Antibody recognition of a Roadblock/LC7 domain protein

The target was a Roadblock/LC7 domain-containing protein from Hymenobacter: MSAATSQPEKVIQLIKAELPGLRVVAAIDVASGKCLASYCRPRAPAAEWVAEHHATTVRQQQLALQAWPGRPEQLTDMLIPMRRHLHLLRVARKGEWFVYLAVKADELSLALAREVLRMAMKRAGC

The starting binder was an antibody Fv, numbered sequentially along each chain: VH: EVQLQQSGPELVKPGASVKVSCKASGYSFGVTMTYWVKQNHGESLEWIAYIIIYSGRAFYNQKFQGKATVTLDKSSSTAFMHLNSLTSEDSAVYYCARTRLFFLFWGQGTLVTVSA VL: QAVVTQESALTTSPGETVTLTCRSSTGAEEDRGTINWVQEKPDHLFSGLIGVVDVKAPGVPARFSGSLTGDKAVLTITGAQTEDEAIYFCALRLSKQWVFGGGTKLTVL

The site combined two helical stretches of the target with neighboring loops. Leu14, Leu112, Val116 and Met119 offered nonpolar surface among the charged Lys10, Glu18, Glu115 and Arg123, while a loop from Asp106 to Ser109 formed an acidic edge. The heavy chain met the helices through CDR-H1 and CDR-H3 and the loop through CDR-H2, and the light chain lay mainly along Lys10 to Ala17. Antibody residues are labeled heavy or light here, and unlabeled residues belong to the target. All complexes were modeled, and the binding outcomes were predicted from them rather than measured.

The first design combined heavy Phe102Lys with light Gly33Leu, and its predicted affinity was much lower than that of the start. Heavy Phe102 had packed against Leu14, Glu18, Val116, Met119, Ala120 and Arg123, whereas light Gly33 had only grazed Gln13. The variant could not be placed reliably on the target. Burying a charge in a largely nonpolar pocket was a plausible cost, although the light swap may have contributed.

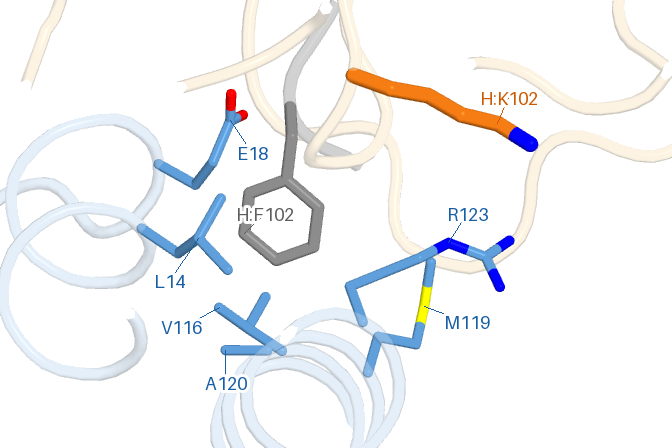
Heavy Phe102Lys is shown with the old side chain in gray, the new one in orange, and target residues including Leu14, Val116 and Met119 in blue. Only one of the repeated predictions is pictured each time, with dashes for its possible hydrogen bonds; some don't hold up in repeat predictions, and the text doesn't count them.

Heavy Tyr54Leu with heavy Phe102Met also gave much lower predicted affinity. These swaps removed both the ring that lay along Asp106 to Ser109 and the ring between the helices. Nonpolar character alone seemed insufficient at one or both positions, but the binding geometry was too uncertain to assign new contacts.

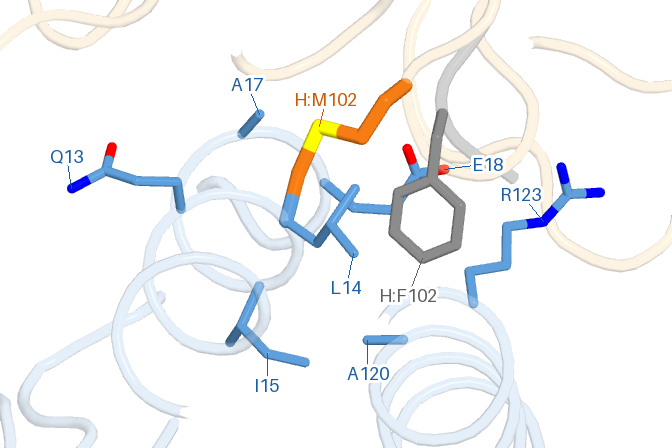
Heavy Phe102Met is shown with target Leu14, Glu18, Ala120 and Arg123.

Pairing heavy Thr32His with light Val55Tyr lowered predicted affinity sharply. Heavy Thr32 had hydrogen-bonded to Glu18 and touched Leu112, and light Val55 had rested against Arg123. Either larger residue might have crowded the interface, though no dependable complex emerged to show it. The start remained the working design.

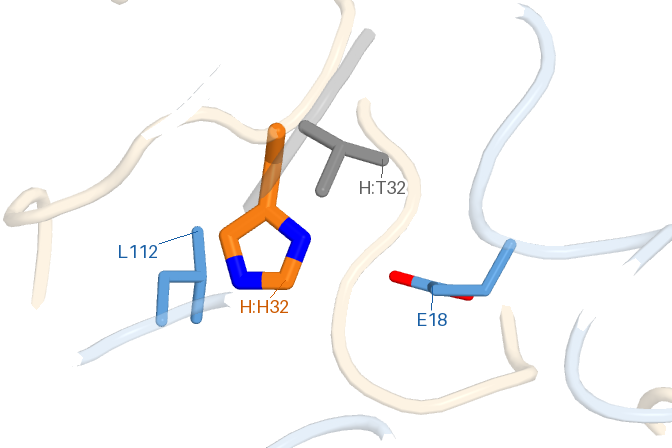
Heavy Thr32His appears beside target Glu18 and Leu112.

Heavy Met33Tyr, made alone, gave higher predicted affinity. The methionine had only brushed Ala17, Glu18 and Pro20. The tyrosine packed against Glu18 and Pro20 and hydrogen-bonded to the Glu18 backbone, suggesting that a ring with a polar tip suited this end of the helix. Nearby, heavy Phe29 gained contact with Ala111 and heavy Ser55 with Glu107. This became the working design.

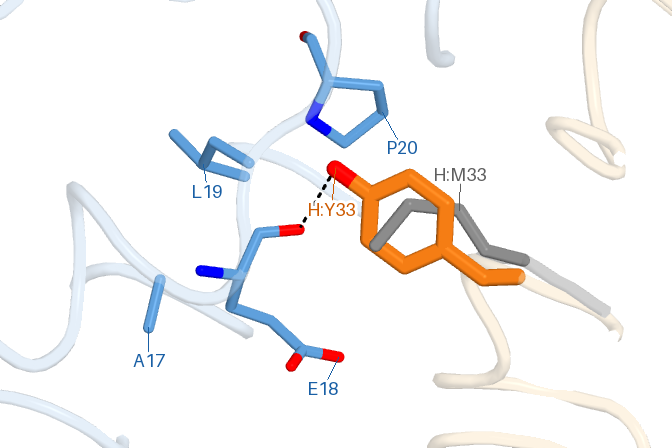
Heavy Met33Tyr is shown against target Ala17 through Pro20.

With heavy Arg57Glu, predicted affinity fell far below that of the working design. The arginine had formed a salt bridge with Glu107, despite sitting near the like charge of Lys104. The new complex was uncertain, but reversing the charge probably turned attraction to the acidic loop into repulsion that Lys104 could not offset.

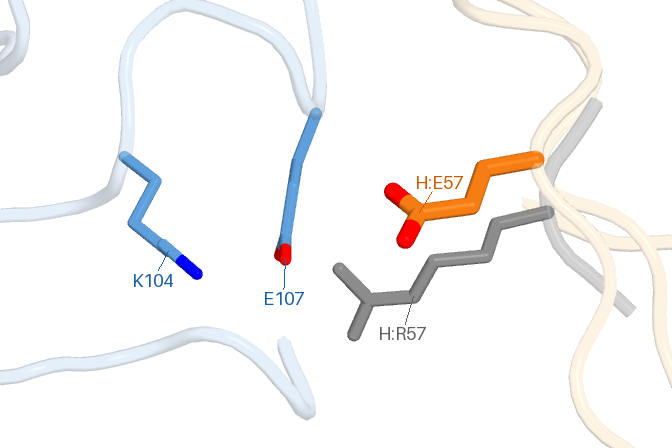
Heavy Arg57Glu appears with target Lys104 and Glu107.

A design carrying heavy Ser55Met and heavy Phe103Arg had lower predicted affinity. The serine's hydrogen bond to Glu107 gave way to a glancing methionine contact, and heavy Arg57 lost its salt bridge. At heavy position 103, a ring resting on Arg123 became a positive charge beside it. Either change could explain the decline, which came despite a new backbone hydrogen bond from heavy Leu101 to Arg123.

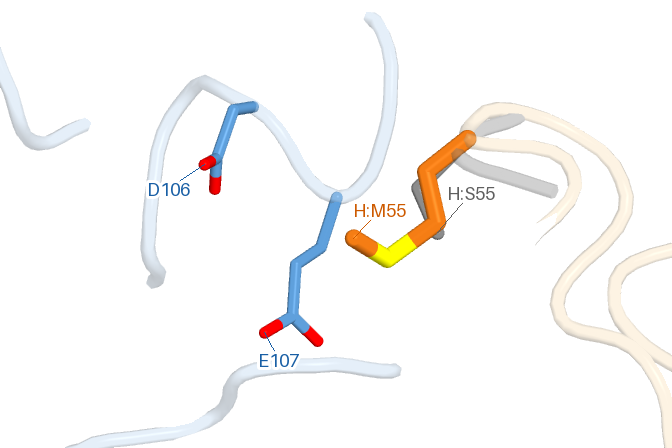
Heavy Ser55Met is shown beside target Asp106 and Glu107.

Heavy Thr99Ser and heavy Leu101Phe together raised predicted affinity. The serine hydrogen-bonded to Glu18, which the threonine had scarcely reached. The phenylalanine kept the leucine's packing on Val116 and Met119 and extended it to Glu115, although the backbone hydrogen bond from this position to Glu18 was absent in this model. Better polar geometry, broader helix coverage or both may have helped, and both swaps were carried forward.

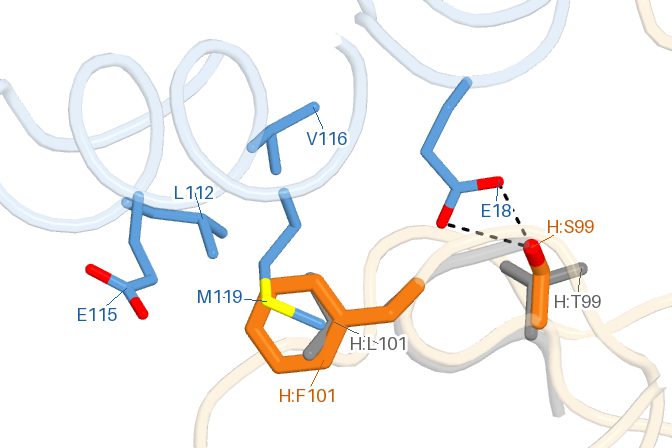
Heavy Leu101Phe and heavy Thr99Ser appear with target Glu18, Glu115, Val116 and Met119.

The single swap heavy Phe102Leu made predicted affinity much lower. Leucine still reached Leu14, Glu18 and Ala120 but no longer packed against Val116, Met119 or Arg123, and neighboring heavy Phe101 lost its contact with Val116. The pocket apparently needed the breadth of the ring to engage both helices fully, consistent with the earlier designs carrying lysine or methionine there.

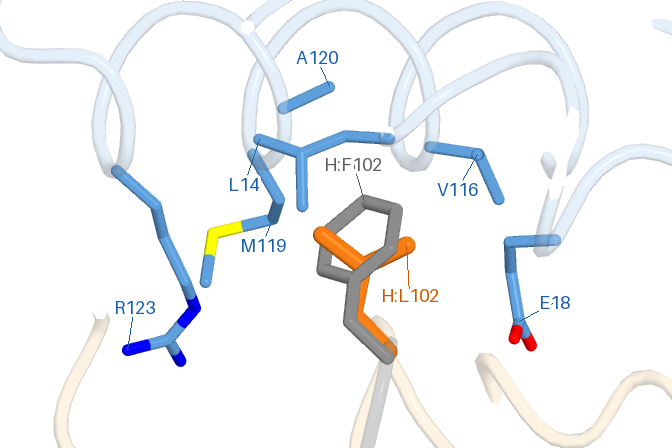
Heavy Phe102Leu is shown among target Leu14, Glu18, Val116, Met119, Ala120 and Arg123.

Light Asp54Gly with light Val55Ile produced higher predicted affinity. The glycine gave up a salt bridge to Lys10, while the isoleucine packed on Leu14 in place of the valine's contact with Arg123. Light Val53 gained packing against Lys10 and Gln13, and heavy Phe102 gained a backbone hydrogen bond to Glu18. A closer fit along the helix may have outweighed the lost charge pair, though neither swap was tested alone. Both entered the working design.

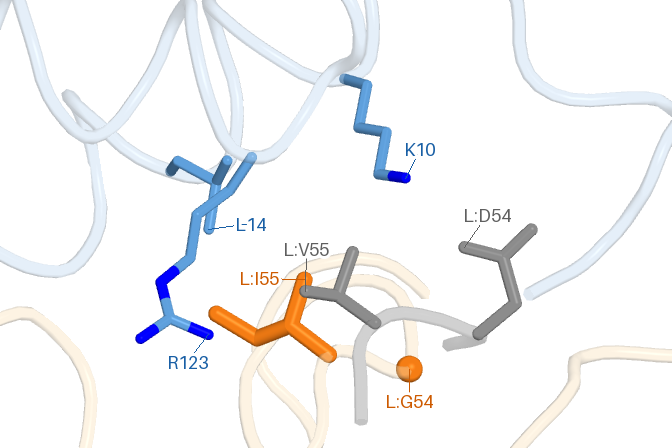
Light Val55Ile and light Asp54Gly appear with target Lys10, Leu14 and Arg123.

When heavy Tyr54Val accompanied heavy Phe101Asn, predicted affinity dropped steeply. Valine touched Glu107 and Leu108 but missed Asp106 and Ser109. Asparagine made only marginal contacts where the phenylalanine had covered Leu112, Glu115, Val116 and Met119, and the backbone hydrogen bonds from heavy positions 101 and 102 to Glu18 disappeared. With two patches weakened at once, the cost could not be divided between them.

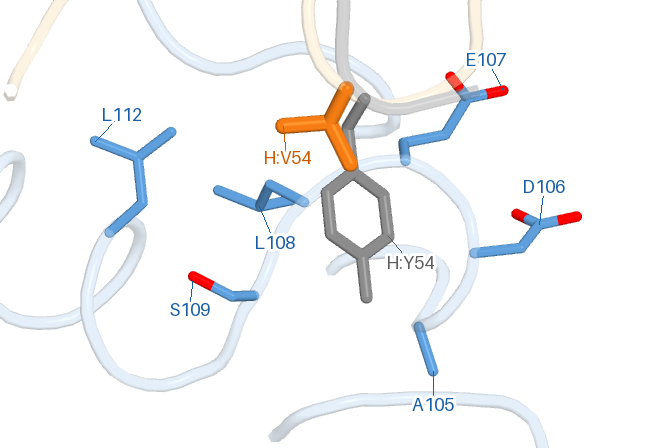
Heavy Tyr54Val is shown along target Ala105 through Ser109.

Light Arg32Tyr and light Arg93Met left predicted affinity much lower. Neither residue at light position 32 held a stable contact with the target, while the methionine lost the hydrogen bond that light Arg93 had made to the Ala17 backbone. That loss may have mattered, but the contacts did not fully explain so large a decline.

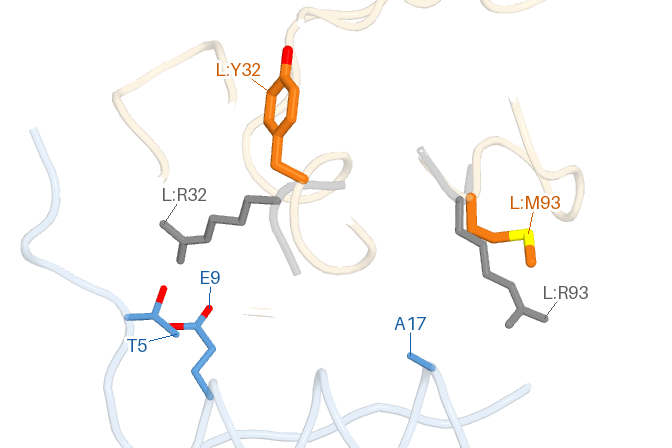
Light Arg93Met and light Arg32Tyr appear with target Thr5, Glu9 and Ala17.

For heavy Phe29Asn with heavy Ser99Asn, predicted affinity was lower. The ring at heavy position 29 had covered Ala111, Leu112 and Glu115, whereas its replacement merely skimmed Glu115. Heavy Asn99 preserved the hydrogen bond to Glu18, but heavy Phe101 lost contact with Leu112. Reduced helix packing seemed the likelier cause, and new hydrogen bonds from light Lys96 to the backbone of Lys16 and Leu19 did not compensate.

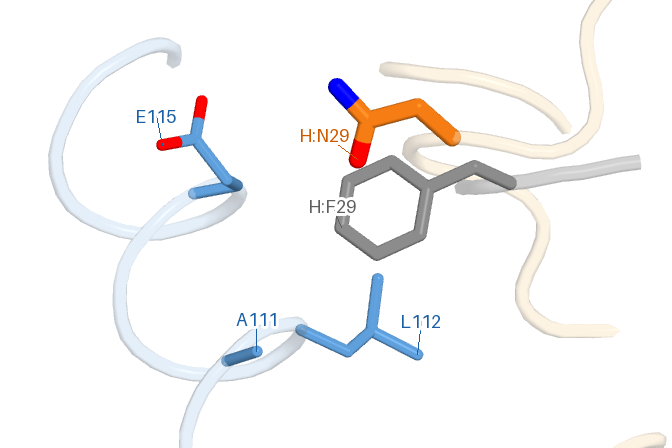
Heavy Phe29Asn is shown against target Ala111, Leu112 and Glu115.

Heavy Tyr54Gln with light Arg32Lys likewise lowered predicted affinity. Glutamine retained packing on Glu107 and Leu108 but not on Asp106 or Ser109, and light position 32 again made no lasting contact. This pointed to reduced coverage of the loop, without isolating it as the cause.

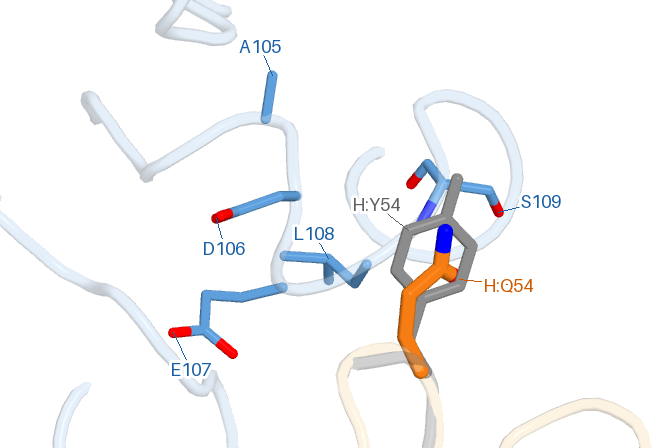
Heavy Tyr54Gln appears beside target Ala105 through Ser109.

Combining heavy Tyr54Gly and light Val53Thr gave far lower predicted affinity. Glycine left only faint contacts with Asp106 and Glu107, and heavy Phe29 lost its packing on Ala111. In the light chain, the more polar threonine kept contact with Lys10 and Gln13 but lost Leu14. Both swaps removed packing, so both may have contributed.

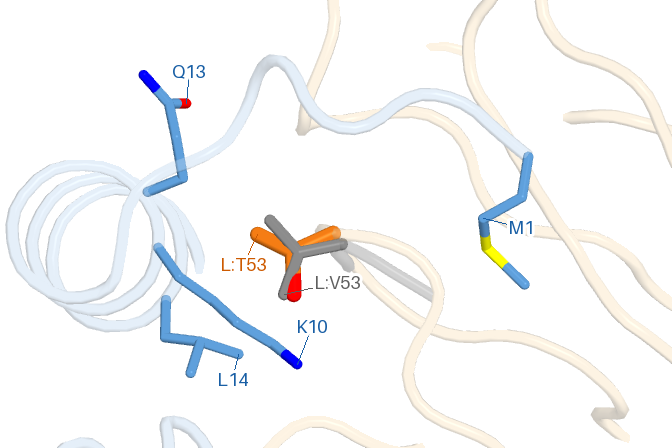
Light Val53Thr is shown with target Lys10, Gln13 and Leu14.

Heavy Gly30Trp with heavy Tyr33Trp brought a large fall in predicted affinity. Heavy Trp33 kept the packing on Glu18 and Pro20 and hydrogen-bonded to the Glu18 backbone. Heavy Trp30 reached Leu112 and Glu115, but heavy Phe29 lost those same contacts along with Ala111. The added bulk appeared to displace an existing ring instead of enlarging the interface.

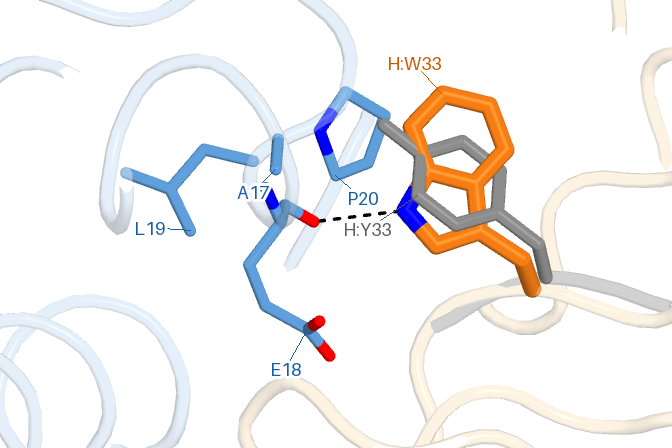
Heavy Tyr33Trp appears against target Ala17 through Pro20.

The best design overall carried heavy Met33Tyr, Thr99Ser and Leu101Phe with light Asp54Gly and Val55Ile. Its interface was modeled with confidence, and its predicted affinity was much higher than that of the start.

Its sequence was: VH: EVQLQQSGPELVKPGASVKVSCKASGYSFGVTYTYWVKQNHGESLEWIAYIIIYSGRAFYNQKFQGKATVTLDKSSSTAFMHLNSLTSEDSAVYYCARSRFFFLFWGQGTLVTVSA VL: QAVVTQESALTTSPGETVTLTCRSSTGAEEDRGTINWVQEKPDHLFSGLIGVVGIKAPGVPARFSGSLTGDKAVLTITGAQTEDEAIYFCALRLSKQWVFGGGTKLTVL

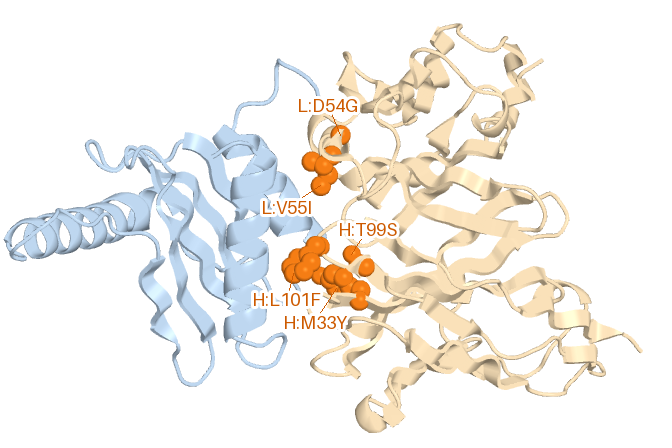
The whole final complex is shown with the target in pale blue, the binder in pale orange and the side chains that differ from the start as orange spheres.

Taken together, the predictions favored broad aromatic packing around a hydrogen-bonded Glu18. Single swaps gave the clearest support to heavy Phe102 between the helices, heavy Tyr33 against Glu18 and Pro20, and a positive heavy Arg57 beside Glu107. Paired swaps suggested keeping rings at heavy positions 29 and 101 on the helix bearing Leu112, and heavy Tyr54 across the acidic loop. They were also consistent with small hydrogen-bonding residues at heavy positions 32, 55 and 99, branched nonpolar residues at light positions 53 and 55 near Leu14, and light Arg93 at the Ala17 backbone. The salt bridge to Lys10 was dispensable in the one pairing tested. The predictions disfavored trimming the interface rings, placing like charges beside Glu107 or Arg123, and adding bulk where a neighboring side chain already covered the surface.